# Shaping a minibinder for UPF0587 protein v1g245604

The target is UPF0587 protein v1g245604 from Zygoptera.

Target sequence: MPIFELQLKASLENTAKIQTSKGMFWKIRFACSSCHEMSAQYMEFNADEETDVGRGKANLASKCHFCGRVRSVLVMPKSEQAYVASEPPAFSTIIKFDCRGMEPVEYAPGEGWVVEAESGEVYLDVDLTECEWVDYDSRNQCPVGIYCLESQFQKE

Starting binder: QRFRFGFDAAGLRDSARSRRGRRALEVLFKAADDVERLFERNGGKNAELYRFILRRAFRELARIVEKDPDSFSLRAARFYLEVLKAFAKAVQSQ

Predicted structure:
């Protein structure tokens, strides 16, 4: 079962954790496992939308434009993990995907993130498309922020 | 948050051409509102002076954003948040 971990690394300021939300859209570019051609477009999918692929399930299924092989991705149930501050910042797994017929190559951060400040203040629908975010924490009267967001995939 | 530092904060936010710029202005106006409430609750002899200084700082920011609505960023917002934090501490220490 080809499981890939999406890992994040970021510098956090007064911020305890970054969490996924239910129904969050994932925006990933894939390479075909058969012909190795990289898709020109990011594929978008979420864990709440399923389709049938043979005898299994997927959140997104398609044919490779170059070789015609059927390929799919499924968000692994209960694989979501918060990104927690560390010193120094390090890559940490936040979700896992079952990828069949293709391998994830590049993640494009989107919206819908949930962020918790060290004060316990919670920010919903956080937009990380520019790989940074800042807000104001009125409990502690300080900035809270995410900087230099990087991502990578690691095959299990 | 119609009223902040003597100008129309909502109008300024809406004139910013980028989503990042609008978001950054929203962040600053949250902090400014909080500081203004602190002045009203805990103000002392210097409360009006601090409010005047903050109003001038935000009018200058508004002028900058109006000239180039895409020049303001989340990093600039962080800088101004530190300024507002310093003023809030000064009010509380009265």
């Amino acid at each position: 079962m080809p499981i890939f971990e999406l890992q994040l690394k970021a510098s956090l300021e007064n911020t305890a954790k970054i969490q996924t939300s239910k129904g969050m859209f994932w925006k990933i570019r894939f390479a075909c496992s058969s012909c190795h051609e990289m898709s020109a477009q990011y594929m978008e999918f979420n864990a709440d939308e399923e389709t049938d692929v043979g005898r299994g399930k997927a959140n997104l299924a398609s044919k490779c434009h170059f070789c015609g092989r059927v390929r799919s991705v499924l968000v692994m149930p209960k694989s979501e993990q918060a990104y927690v501050a560390s010193e120094p910042p390090a890559f940490s797994t936040i979700i896992k995907f079952d990828c069949r017929g293709m391998e994830p190559v590049e993640y494009a951060p989107g919206e819908g993130w949930v962020v918790e400040a060290e004060s316990g203040e919670v920010y919903l629908d956080v937009d990380l498309t520019e790989c940074e975010w800042v807000d104001y924490d009125s409990r502690n009267q300080c900035p809270v922020g995410i900087y230099c967001l990087e991502s990578q995939f690691q095959k299990e | 948050q119609r009223f902040r530092f003597g100008f129309d904060a909502a109008g300024l936010r809406d004139s910013a051409r980028s989503r990042r710029g609008r978001r950054a202005l929203e962040v600053l106006f949250k902090a400014a509102d909080d500081v203004e409430r602190l002045f009203e609750r805990n103000g002392g002899k210097n409360a009006e002076l601090y409010r005047f200084i903050l109003r001038r700082a935000f009018r200058e920011l508004a002028r900058i954003v109006e000239k180039d609505p895409d020049s303001f960023s989340l990093r600039a917002a962080r800088f101004y948040l530190e300024v507002l934090k310093a003023f809030a501490k000064a009010v509380q220490s009265q």

Every structure and binding outcome here is predicted from a modeled interface rather than measured.

## The binder's helices 2 and 4

Round 1. In helix 4 of the starting design, our baseline, R78 forms a salt bridge with target E13 and a hydrogen bond to Y147, while L81 packs against target Y136 and P143. How does R78→Q + L81→K change predicted binding?

Result: It erodes binding severely, leaving no reliable pose. Losing a charge pair or putting charge on a nonpolar patch could each be responsible.

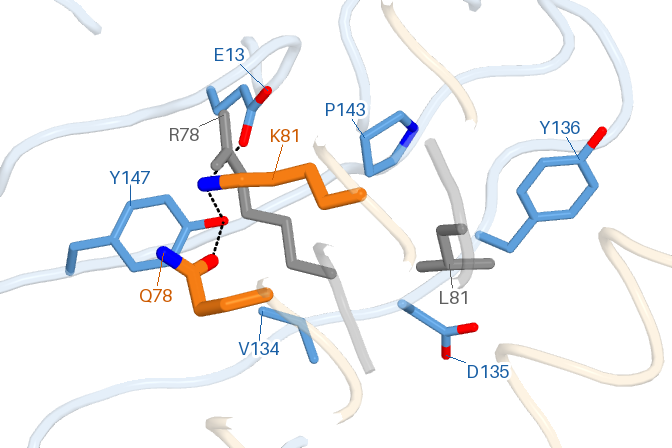
R78→Q + L81→K near target E13, Y136, P143 and Y147, with old side chains gray, new ones orange and target residues blue. Here and below, any dashes link polar atoms that lie close in one sampled model; the text goes by what most predictions agree on, which may be fewer bonds.

Round 2. Binder V27, in helix 2, rests against target V134 and D135. True or false: V27→I would impair recognition?

Result: True, predicted recognition is impaired, and the binder's placement becomes uncertain. Isoleucine adds only one carbon, so space here may be tight.

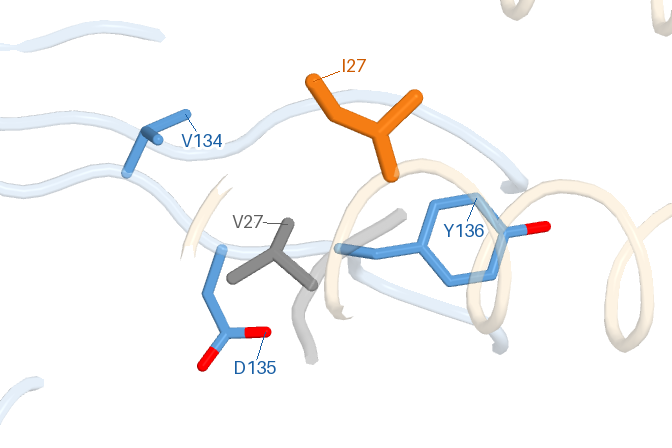
V27→I, overlaid on the baseline pose, with target V134, D135 and Y136.

Round 3. Binder R20, in helix 2, forms salt bridges with target E130 and E132. We need a binder at least as good as the baseline; does R20→Y clear that bar?

Result: No, it is predicted to fall far short, without a dependable pose. Neutral tyrosine probably cannot replace arginine's attraction to these acids.

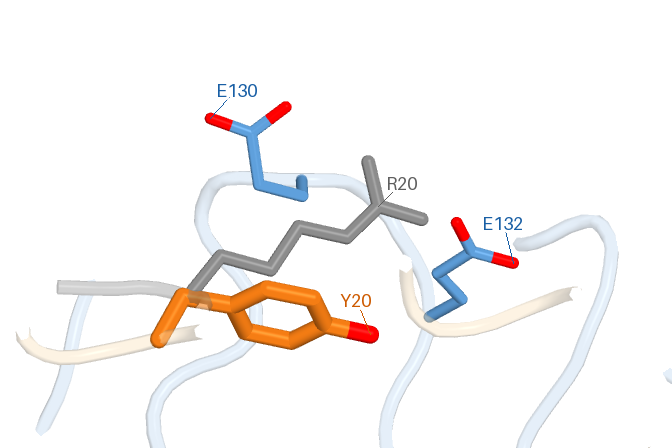
R20→Y beside target E130 and E132.

Round 4. Along helix 2 from that same R20, binder D34 hydrogen-bonds to target Y136 and Q141. Is R20→M + D34→E an improvement or a regression?

Result: A large predicted regression, with no settled pose. Methionine removes a charge and glutamate lengthens a hydrogen-bonding side chain; their effects cannot be separated.

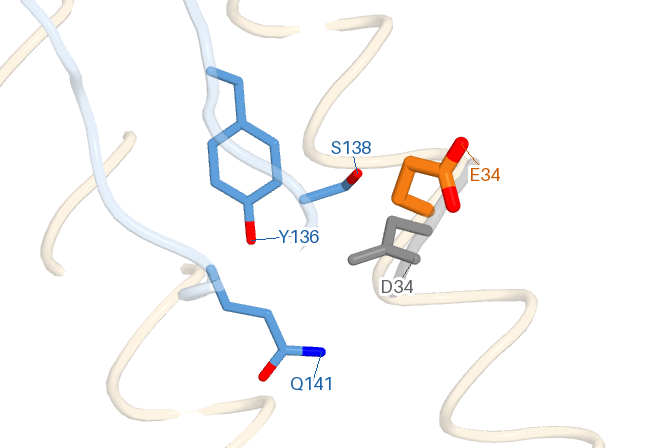
D34→E with target Y136, S138 and Q141.

## Facing the target's V134, Y136 and P143

Round 5. Binder L81 lies against the rings of target Y136 and P143. Is binding diminished by L81→D?

Result: Yes, predicted binding is diminished, and the pose is uncertain. Aspartate likely gives up leucine's nonpolar packing while bringing a charge that is costly to bury.

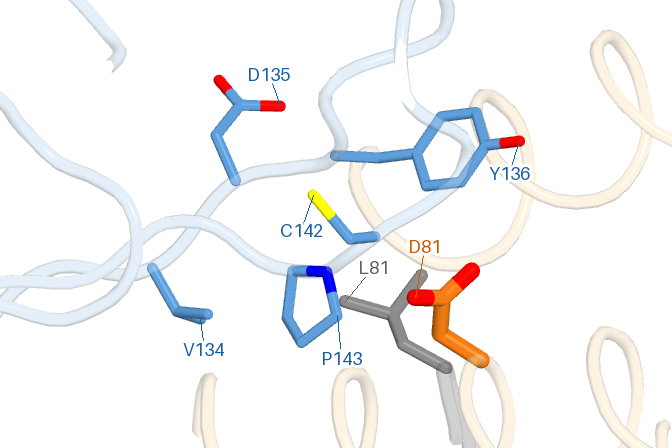
L81→D, overlaid on the baseline pose, with target Y136, C142 and P143.

Round 6. Binder V27 contacts target V134 and the acidic D135. What does V27→K do to binding?

Result: It sharply erodes predicted binding, and no trustworthy pose emerges. Lysine might have paired with D135, but this round and round 2 suggest that a compact side chain matters more.

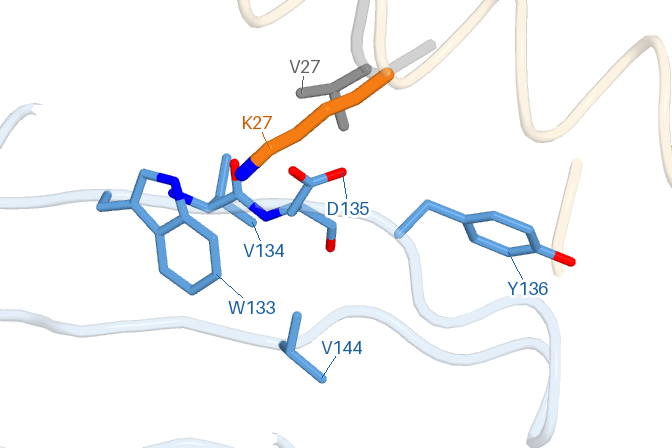
V27→K, overlaid on the baseline pose, with target W133, V134 and D135.

Round 7. Binder E82, in helix 4, touches target P143 and sits close to the likewise negative E13. True or false: E82→V would impair recognition?

Result: False; predicted recognition improves greatly, and this becomes the baseline. V82 still touches P143. Binder R23 gains a hydrogen bond to the backbone of target V134, while R78 stops packing against Y147. Relief of repulsion with E13 is the likely reason for the gain.

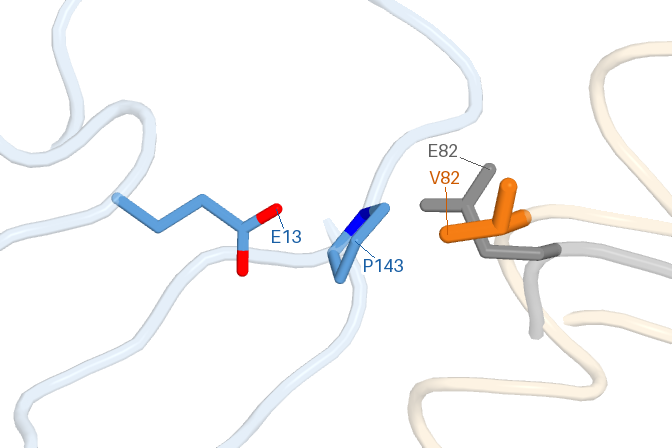
E82→V beside target E13 and P143.

Round 8. Binder R23, in helix 2, pairs with target D135 and bonds to the V134 backbone; binder L81 covers target Y136 and P143. Does R23→Y + L81→Y at least match the baseline?

Result: No, the prediction falls well below it, with no reliable placement. Lost charge at 23 or extra bulk at 81 could be the cause.

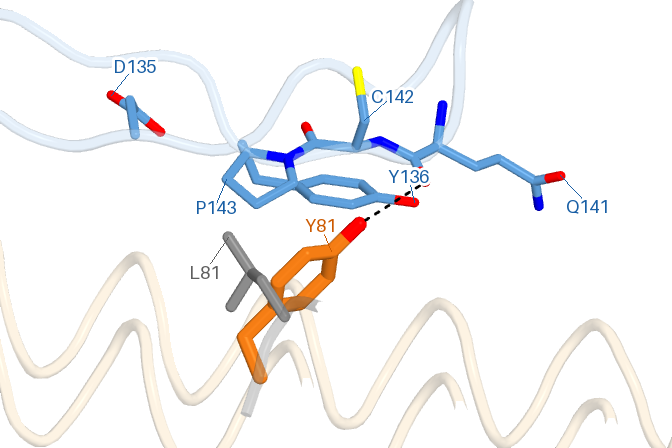
L81→Y with target Y136, Q141 and P143.

## The binder's arginines and lysines

Round 9. Binder K30, in helix 2, forms a salt bridge with target D135. Is K30→R an improvement or a regression?

Result: Neither; predicted binding is about on par, so K30 stays. Arginine makes the same salt bridge, suggesting that either positive side chain serves.

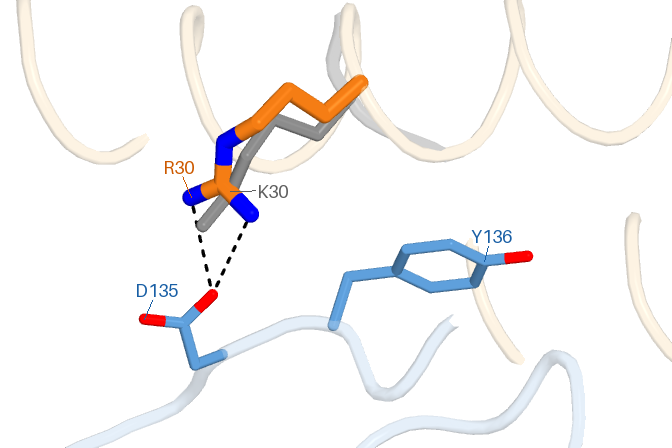
K30→R near target D135 and Y136.

Round 10. In the current baseline, binder R20 pairs with target E130. Is binding diminished by R20→S?

Result: Yes, the predicted loss is large and the pose uncertain. Small serine fares poorly just as bulky tyrosine did, pointing to the missing charge more than to size.

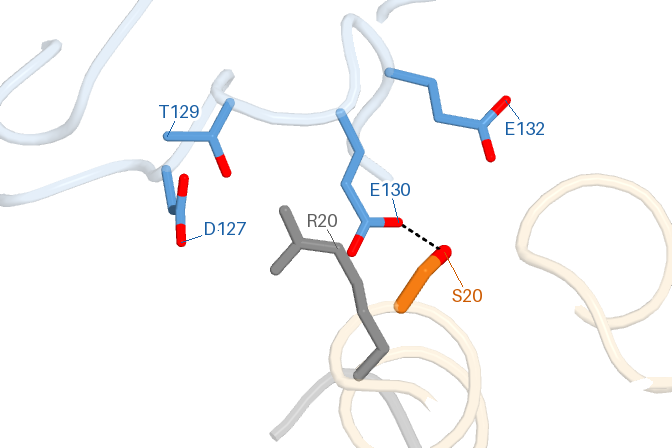
R20→S near target D127, E130 and E132.

Round 11. Binder R78 pairs with target E13 and lies against V134 and P143. How does R78→H change binding?

Result: It greatly erodes predicted binding. Histidine still touches E13 and P143, but a hydrogen bond replaces the salt bridge and the V134 contact disappears. Binder R75 also loses target E132, and V82 leaves P143, although K30 gains contact with Y136. Shorter and mostly neutral, histidine seems a poor substitute here.

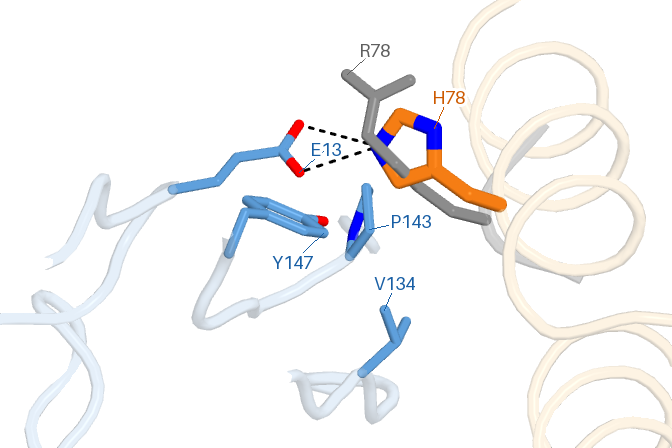
R78→H among target E13, V134, P143 and Y147.

Round 12. Binder R23 holds target D135 and the V134 backbone, while binder D34 bonds to target Y136 and Q141. True or false: R23→L + D34→N would impair recognition?

Result: True, predicted recognition is badly impaired, and no pose is dependable. Leucine can make neither of arginine's polar interactions, a plausible cause, but the asparagine may contribute too.

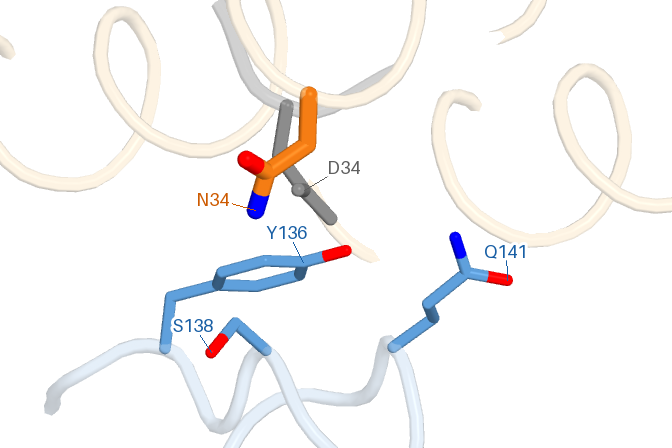
D34→N with target Y136, S138 and Q141.

## Along the target's V134 to Q141 stretch

Round 13. Binder K85, in helix 4, lies against target Q141 and C142 without a salt bridge. Does K85→A clear the bar set by the baseline?

Result: Yes, it is predicted to surpass it and becomes the new baseline. A85 and binder V35 now touch target Y136, and binder D34 shifts from Y136 to S138, while R78 keeps its salt bridge to E13 but no longer packs against it. Trimming a long, unpaired lysine may let the helices settle around Y136.

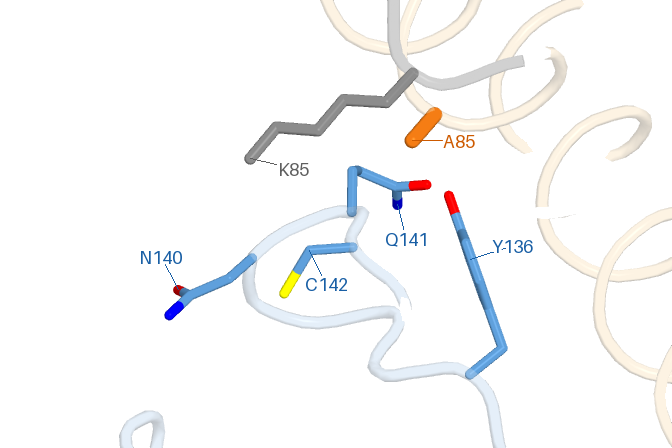
K85→A near target Y136, Q141 and C142.

Round 14. Binder V27 still rests on target V134 and D135. With V82 and A85 in place, is V27→I an improvement or a regression?

Result: A predicted regression. Isoleucine keeps D135 but loses V134. Binder D34 returns from target S138 to Y136, and V35 and A85 lose Y136. The extra carbon may nudge the binder out of its closer fit.

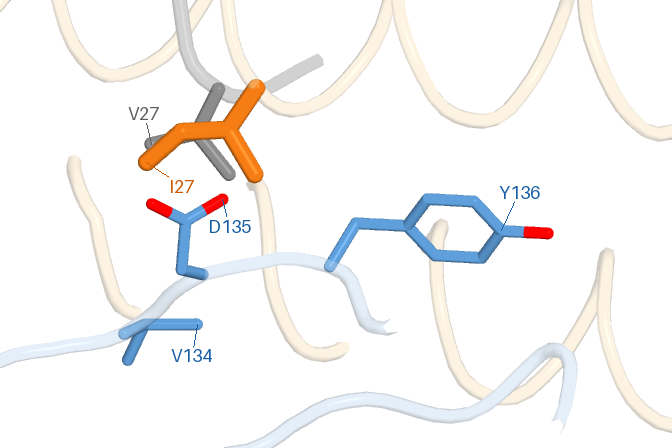
V27→I with target V134, D135 and Y136.

Round 15. Binder R78 pairs with target E13 and touches V134. Is binding diminished by R78→K?

Result: Yes, predicted binding is diminished. Lysine keeps both interactions and adds a hydrogen bond to target Y147, so local contacts do not explain the drop. Farther away, binder D34 loses its bond to S138, and V35 and A85 leave Y136. Arginine's shape may help position the whole binder.

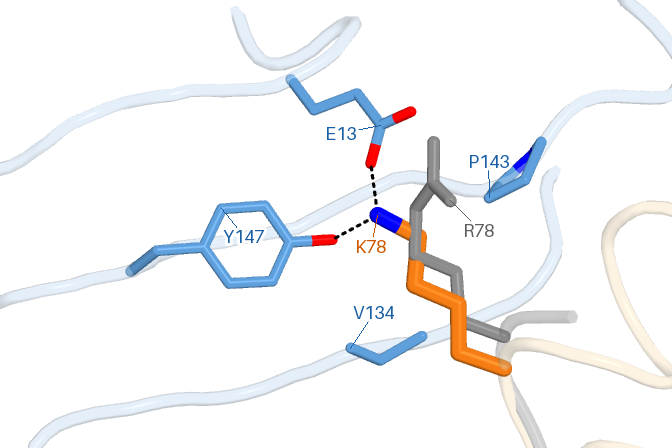
R78→K among target E13, V134 and Y147.

Round 16. Binder Q1, in the loop at the chain's start, has no lasting target contact; binder D34 touches and hydrogen-bonds to target S138. What does Q1→G + D34→S do to binding?

Result: It boosts predicted binding, and both swaps are kept. S34 packs against target Y136 and bonds to S138 and Q141. Binder L38 gains contact with Q141 and R78 bonds to Y147, while A85 loses Y136 and K89 loses Q141. A small, neutral hydroxyl may suit this polar spot. G1 also has no lasting contact, making serine the likelier contributor, though neither swap is tested alone.

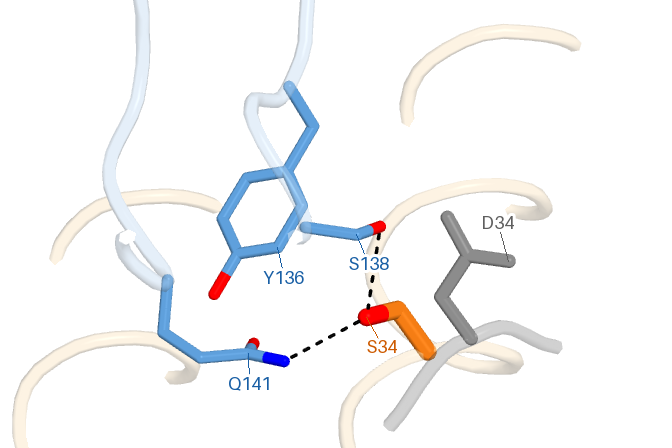
D34→S with target Y136, S138 and Q141.

## What this target wants

The best design carries Q1→G + D34→S + E82→V + K85→A. It has a confidently modeled interface and is predicted to bind far better than the start.

Final binder: GRFRFGFDAAGLRDSARSRRGRRALEVLFKAADSVERLFERNGGKNAELYRFILRRAFRELARIVEKDPDSFSLRAARFYLVVLAAFAKAVQSQ

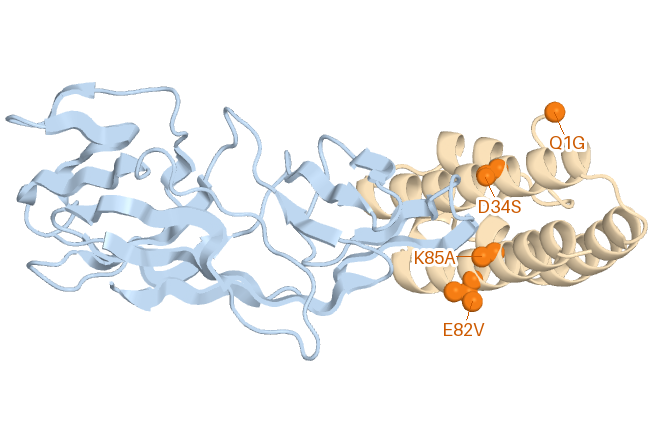
The whole final complex, with the target pale blue, the binder pale orange and side chains that differ from the start as orange spheres.

The predictions favor positive side chains opposite the target's acids. Binder R19 meets target E111 and D127, R23 and K30 meet D135, and R78 meets E13. Position 30 accepts lysine or arginine, whereas 78 prefers arginine. R19 is never varied, and R23 only alongside other swaps. R20 is worth keeping too: every variant replacing it fares far worse, although it is not among the final model's contacts.

Between these charges, the predictions favor closely fitted nonpolar residues: binder V27 and L74 on target V134, A31 on Y136, and L81 on Y136 and P143. Near target S138 and Q141, they favor serine at binder position 34 and alanine at 85, with L38 and A88 resting on Q141.

They disfavor enlarging binder V27, putting an acid at 81, or removing the charge at 20 or 78. They also disfavor an acid at 82, beside target E13, where neutral valine gives the largest predicted gain.